Biochemist: What is the target, and where does the binder sit?

Structural biologist: It is the TATA-box-binding protein of a flowering plant, which recognizes promoter DNA. The binder, a three-helix miniprotein of 63 residues, is modelled against its beta sheet and adjoining loops.

Biochemist: The target sequence is: MEGQVLEGSQPVDISKHPSGIVPTLQNIVSTVNLDCKLDLKAIALQARNAEYNPKRFAAVIMRIRDPKTTALIFASGKMVCTGAKSEQQSKLAARKYARIIQKLGFPAKFKDFKIQNIVGSCDVKFPIRLEGLAYSHGAFSSYEPELFPGLIYRMKQPKIVLLIFVSGKIVLTGAKVRDETYAAFENIYPVLLSSGKAIMRDSSHNMNINDNNRWGKPEYCNKL

The starting binder is: GIPELERELKALTKEAEEKGAMELLAIAGSALVTVMNPDVTDEQVAVKQVQADDVRKRLEAMN

Modelled complex:
């Protein structure tokens, strides 16, 4: 058995994450209704760390340092919180923004808070043959490397979108609970293995293939 | 507009991947997926523009 660095040097619960890889949560987007109309000009004039450019955005942009986040605050009282790395931190940040608005004199409530998107990432640490993946899973795949170097994989269950790069870097987006992010990665991992590490090992005949052969060796995988 | 934001997000995602900036890669890549959705709302686009601006500044700071 080979000693390898585990994710973040922490043991991984294989019963929950059979791949041994746990995607890192990188960004949480949440919304909440402050349930009152807001005077955005007044907010921008009075609040520290607030920006308002109505020609560019119909929202006040506000930031706090802990949790380090950015909020977009709309005149309707709708607010979007971005940048937190956990659901709990997103809600905490959203509550802090709501309190800032209350201190400015608006009767802000905290109605219908919802996690809208969880973004995660990880690195499988082997290259992926994106052309082969697109071929074998074309119904789920969009891959146009002249326009964008990543393969866009639209998984159906869970309904998650993955960005898959030749380098083995993976982005997972569209989850509303973190377990969807984890499940999507566990679902894609065998597919990545068959399009990368395992397929190259199946063409294991160590040949200088440009010595004029067409065997299923390093130039090949299953269906490429 | 949306076409300009999409082009910028593609470029930011590519740069973040090349630099191994995993957080920025995730943010820009996810924003790209959102704006590519034909049902994207104006509020979502505004959020993703703010995220793109932040990713750009952070990538520039890595130089």

What are the comparisons based on?

Structural biologist: All structures and effects on binding are computed, not measured. Each round mutates the best design so far, the parent, and is compared with it.

Biochemist: What is the expected outcome of Gly29Asn/Gln51Leu?

Structural biologist: Binding is likely much impaired. Binder Gly29, on helix 2, grazes target Leu163, while Gln51, on helix 3, brushes target Asn27, Val29 and Thr82. The variant cannot be placed reliably. Asparagine may crowd a hydrophobic surface with a polar group, but the two mutations aren't separated.

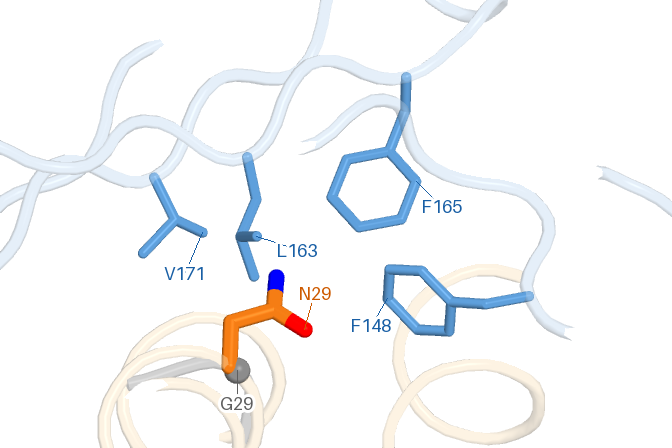
Gly29Asn overlaid on the parent's pose near target Leu163 and Phe165, with the old residue gray, the new one orange and target residues blue. In every panel, a dashed line is a polar contact in that particular model; the description keeps to bonds found in a majority of the models.

Biochemist: Does binding get worse or better with Glu17Arg/Gly29Gln/Glu43Leu?

Structural biologist: Much worse, most likely. In the parent, Glu17 on helix 1 lies against target Phe165 and hydrogen-bonds to Ser167, while Glu43 on helix 3 meets target Phe74. No dependable arrangement emerges for the variant. Enlarging position 29 is again a suspect, though either glutamate could matter.

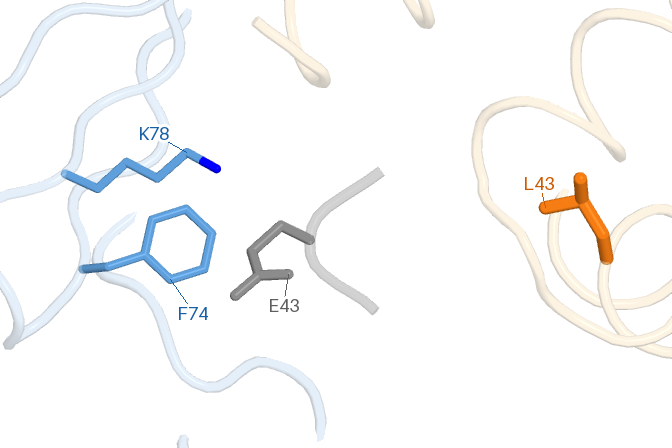
Glu43Leu overlaid on the parent's pose, beside target Phe74 and Lys78.

Biochemist: So if I introduce Glu23Gln/Gly29Phe, does binding go down?

Structural biologist: Yes, it is predicted to drop. Glutamine removes the charge behind the salt bridge from binder Glu23, on helix 2, to target Lys85, and phenylalanine adds bulk near target Leu163. Either could hurt, but the new contacts are uncertain.

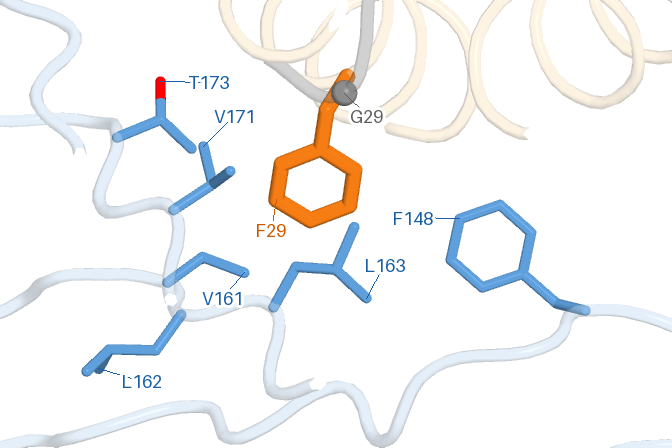
Gly29Phe among target Val161, Leu163 and Val171.

Biochemist: Where does Glu17Tyr/Asp53Glu land relative to the parent?

Structural biologist: Far above it in predicted binding, so it becomes the parent. Binder Tyr17 keeps the contact with target Phe165, also lies against Ser167 and Lys169, and hydrogen-bonds to the Ser167 backbone. A ring with a polar tip plausibly suits this mixed surface. On helix 3, the longer Glu53 preserves the salt bridge to target Arg56. The binder also shifts, and neither mutation can take sole credit.

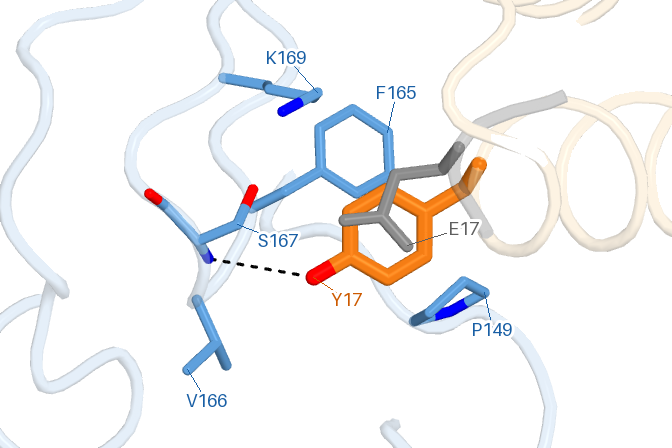
Glu17Tyr beside target Phe165, Ser167 and Lys169.

Biochemist: What should I expect from Met22Tyr/Ala46Phe?

Structural biologist: Likely weaker binding. Binder Met22, on helix 2, touches target Cys122 and Lys169; tyrosine keeps only Lys169. On helix 3, Phe46 reaches beyond alanine's partner, target Phe57, to Ala58 and Phe74. However, binder Tyr17 and Leu25 both lose target Lys169, and Leu25 also loses Val171. Those losses may outweigh the added packing.

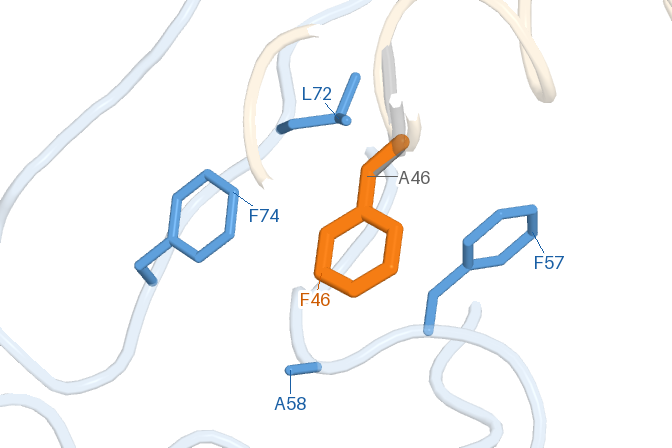
Ala46Phe with target Phe57, Ala58 and Phe74.

Biochemist: Is binding worse or better with Ala26Gly/Asp42Glu?

Structural biologist: Worse, most likely. Binder Ala26, on helix 2, nestles against target Gln26 and Val171, whereas glycine only skims Val119 and Val171. Position 42, on helix 3, makes no lasting contact either way, so the missing methyl is the likelier cause.

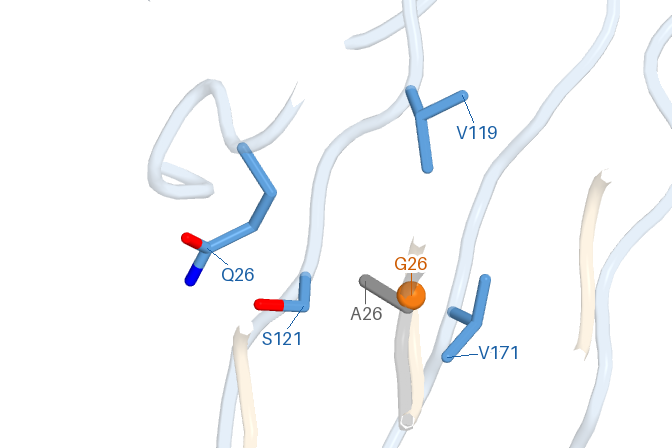
Ala26Gly near target Gln26, Val119 and Val171.

Biochemist: If I introduce Tyr17Asp/Ser30Gly/Gln51Glu, does binding fall?

Structural biologist: Yes, sharply in the prediction, and the binder has no clear placement. Aspartate removes the ring lying against target Phe165 and Lys169. Glycine removes a helix 2 serine that touches target Val119 and hydrogen-bonds to Thr173, and binder position 51 gains a charge. Their individual shares are unresolved.

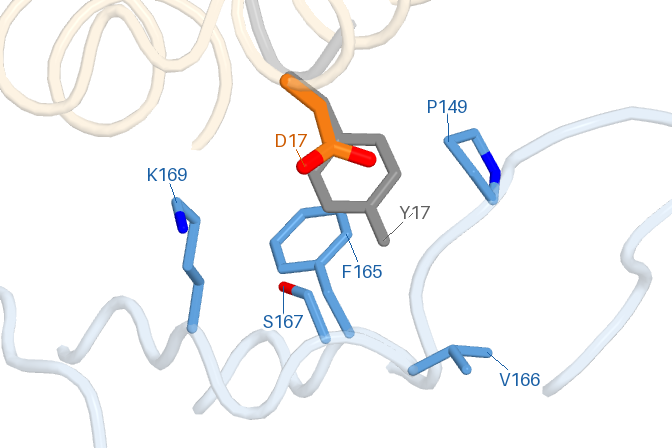
Tyr17Asp overlaid on the parent's pose, near target Phe165, Ser167 and Lys169.

Biochemist: Where does Glu23Pro/Gly29Tyr land?

Structural biologist: Below the parent, as modelled. Binder Tyr29 gains packing against target Val161, Leu163 and Val171, but binder Tyr17 loses its hold on Ser167 and Lys169. Pro23 still touches target Gln26, yet gives up the Lys85 salt bridge and may strain the helix. Added contact in one place seems to come with losses elsewhere.

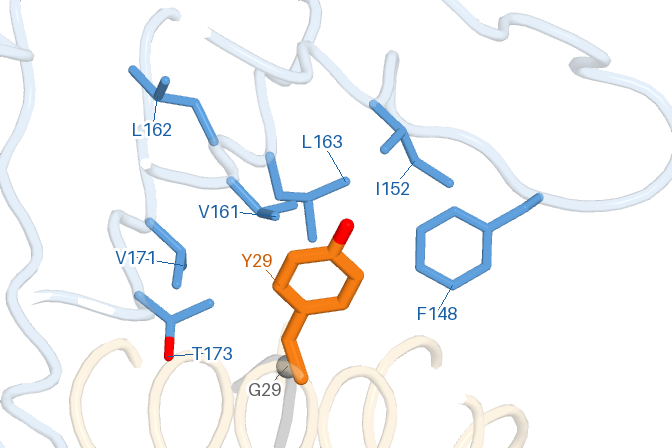
Gly29Tyr among target Val161, Leu163 and Val171.

Biochemist: What is the expected result of Leu32Arg/Val47Phe/Glu53Lys?

Structural biologist: Binding is likely greatly impaired. In the parent, Leu32 on helix 2 meets target Phe148, Val47 on helix 3 meets target Leu72 and Val80, and Glu53 pairs with target Arg56. None of the replacements holds a contact. The binder moves, and its Leu25 and Val33 lose packing too. Charge on a hydrophobic patch, excess bulk and repulsion from arginine are all plausible causes.

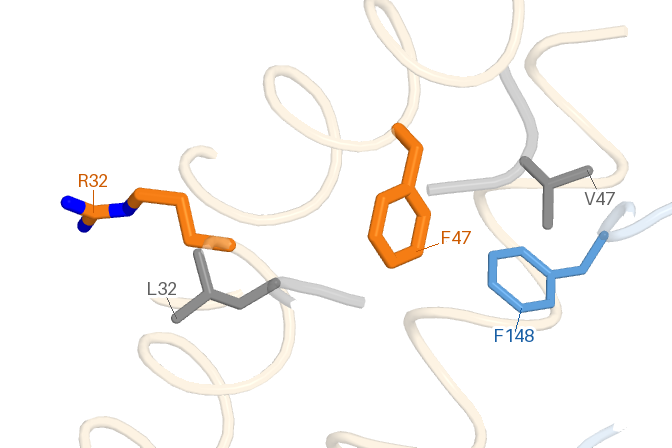
Val47Phe and Leu32Arg with target Phe148, the parent overlaid on the variant's pose.

Biochemist: Does Ser30Gly/Gln49Lys make binding worse or better?

Structural biologist: Better, most likely, and both mutations carry forward. Binder Gly30 loses the hydrogen bond to target Thr173 and only brushes Val119, Val171 and Thr173. Lys49, on helix 3, rests against target Phe57 as glutamine does. These contacts don't explain the gain, but Ser30 is evidently dispensable here.

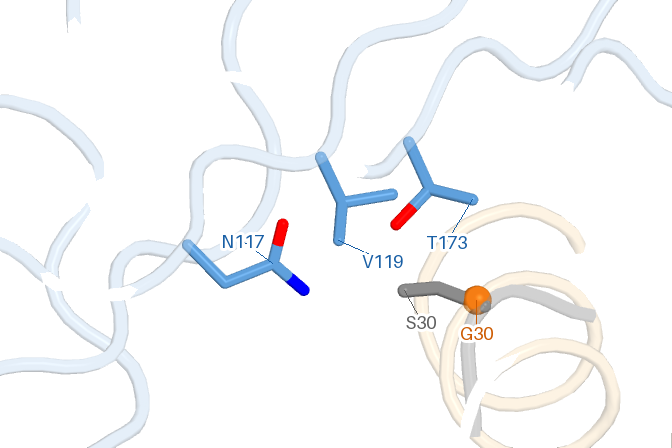
Ser30Gly near target Asn117, Val119 and Thr173.

Biochemist: If I make Glu23Tyr/Lys49Ile, does binding go down?

Structural biologist: Yes, a large drop is predicted. Binder Tyr23 touches target Gln26 and Lys85 but cannot form glutamate's salt bridge. Ile49 stays against target Phe57, and binder Met22, Ala46 and Val47 even gain contacts. The lost charge pair may matter more, though isoleucine could contribute.

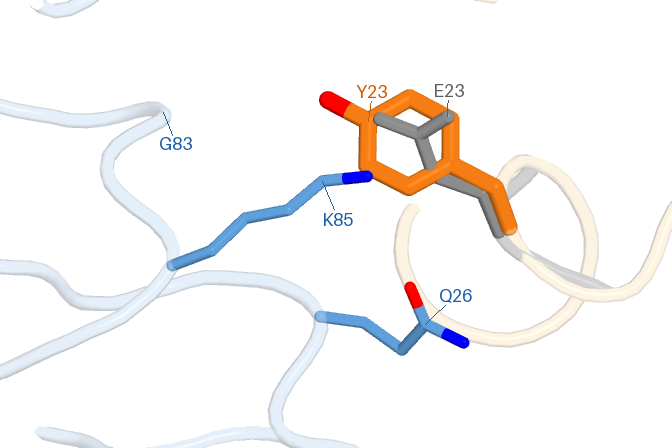
Glu23Tyr beside target Gln26 and Lys85.

Biochemist: Where does Gly20Trp/Leu25Tyr stand against the parent?

Structural biologist: Far below it in computed binding. Binder Gly20, in a loop, just reaches target Lys169, while Leu25 on helix 2 fits among target Phe165, Lys169 and Val171. Both replacements are larger, so crowding is plausible, but the variant's placement is too uncertain to show it.

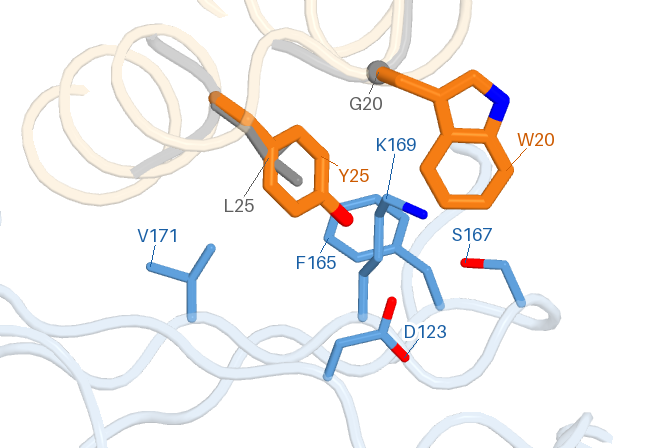
Leu25Tyr and Gly20Trp overlaid on the parent's pose, near target Phe165, Lys169 and Val171.

Biochemist: What is expected of Tyr17Phe/Leu25Tyr?

Structural biologist: Likely much weaker binding, with no trustworthy geometry. Binder Phe17 lacks the hydroxyl for hydrogen bonding to target Ser167. Tyrosine at binder position 25 now accompanies a steep loss without Gly20Trp, which strengthens the suspicion that it fits poorly.

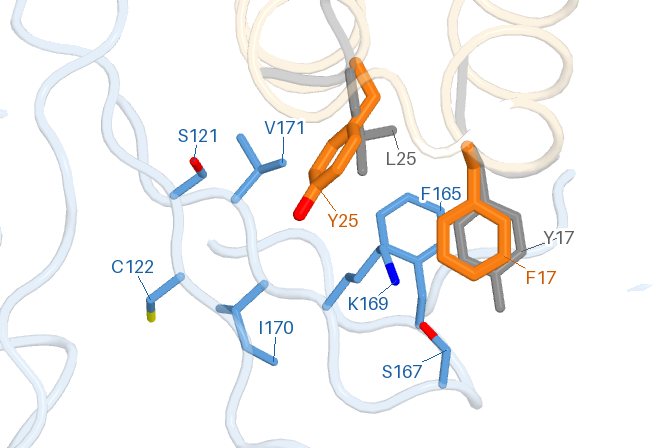
Leu25Tyr and Tyr17Phe overlaid on the parent's pose, near target Phe165, Ser167 and Val171.

Biochemist: Is Thr13Ser/Leu25Phe/Glu53Asp worse or better?

Structural biologist: Much worse for binding, most likely, and the new contacts are unclear. Serine trims a helix 1 threonine resting on target Phe148, and aspartate shortens a glutamate that only just reaches target Arg56 in this parent. A ring at binder position 25 is again the common thread, although it is never changed alone.

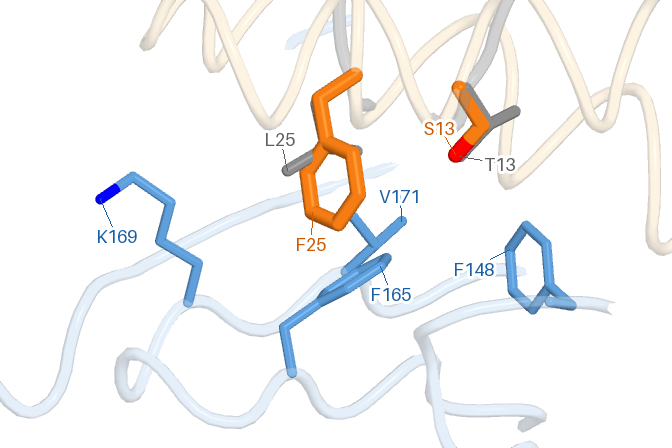
Leu25Phe and Thr13Ser overlaid on the parent's pose, near target Phe148, Phe165 and Val171.

Biochemist: And if I introduce Pro3Lys/Lys10Arg/Ala61Glu, does binding drop?

Structural biologist: No, it is predicted to rise, and all three are kept. Binder Arg10, on helix 1, lies against target Phe148 as lysine does; its flat guanidinium may suit the ring better. Positions 3 and 61, near the binder's ends, make no persistent target contact before or after. The contacts leave the cause open.

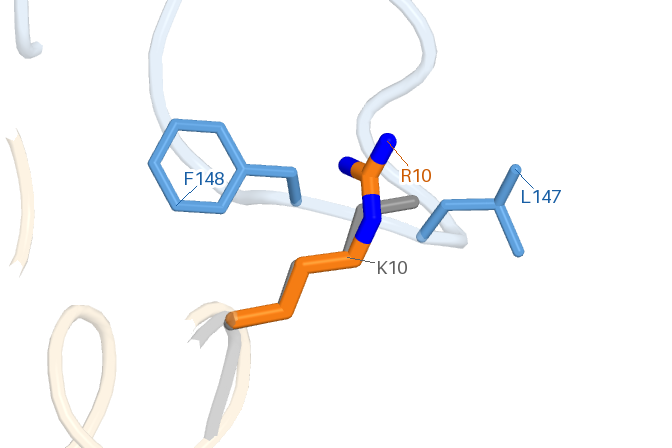
Lys10Arg beside target Leu147 and Phe148.

Biochemist: Which design is best overall?

Structural biologist: That one, with predicted binding far above the start. It carries Pro3Lys/Lys10Arg/Glu17Tyr/Ser30Gly/Gln49Lys/Asp53Glu/Ala61Glu.

Its sequence is: GIKELERELRALTKEAYEKGAMELLAIAGGALVTVMNPDVTDEQVAVKKVQAEDVRKRLEEMN

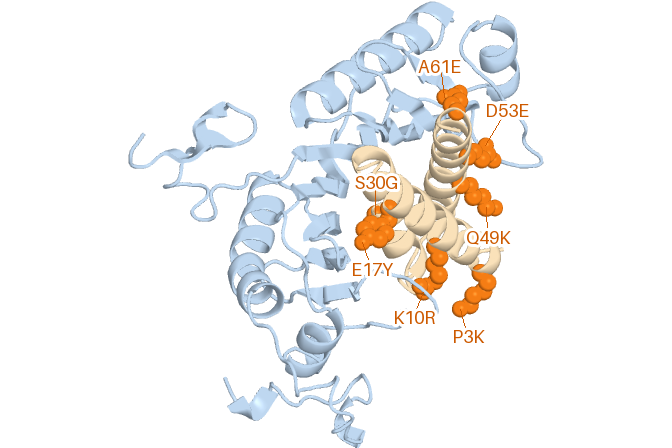
The final complex, with the target pale blue, the binder pale orange and side chains differing from the start as orange spheres.

Biochemist: What does this target want from a binder?

Structural biologist: The predictions favor modest hydrophobic side chains against the sheet, though every round combines mutations, so individual preferences are inferences. On helix 2, Met22, Leu25, Ala26, Leu32 and Val33 cover the target surface around Cys122, Phe148, Leu163, Phe165 and Val171, with glycine favored at 29 and accepted at 30. On helix 3, Val47 and Val50 cover target Leu72 and its neighbors, and Lys49 meets Phe57. Helix 1 offers Arg10 and Thr13 to target Phe148, plus Tyr17, whose ring and hydroxyl engage target Phe165 and Ser167.

Acidic groups complement this DNA-binding surface: binder Glu23, Glu43, Glu53 and Asp54 pair with target Lys85, Lys78, Arg56 and Arg63, respectively. The predictions disfavor variants that enlarge binder position 29, put a ring at 25, strip the methyl from 26, replace Tyr17, remove the acid at 23, or bring positive charge to 32 and 53. Extra packing appears to be a poor trade when it costs these existing interactions.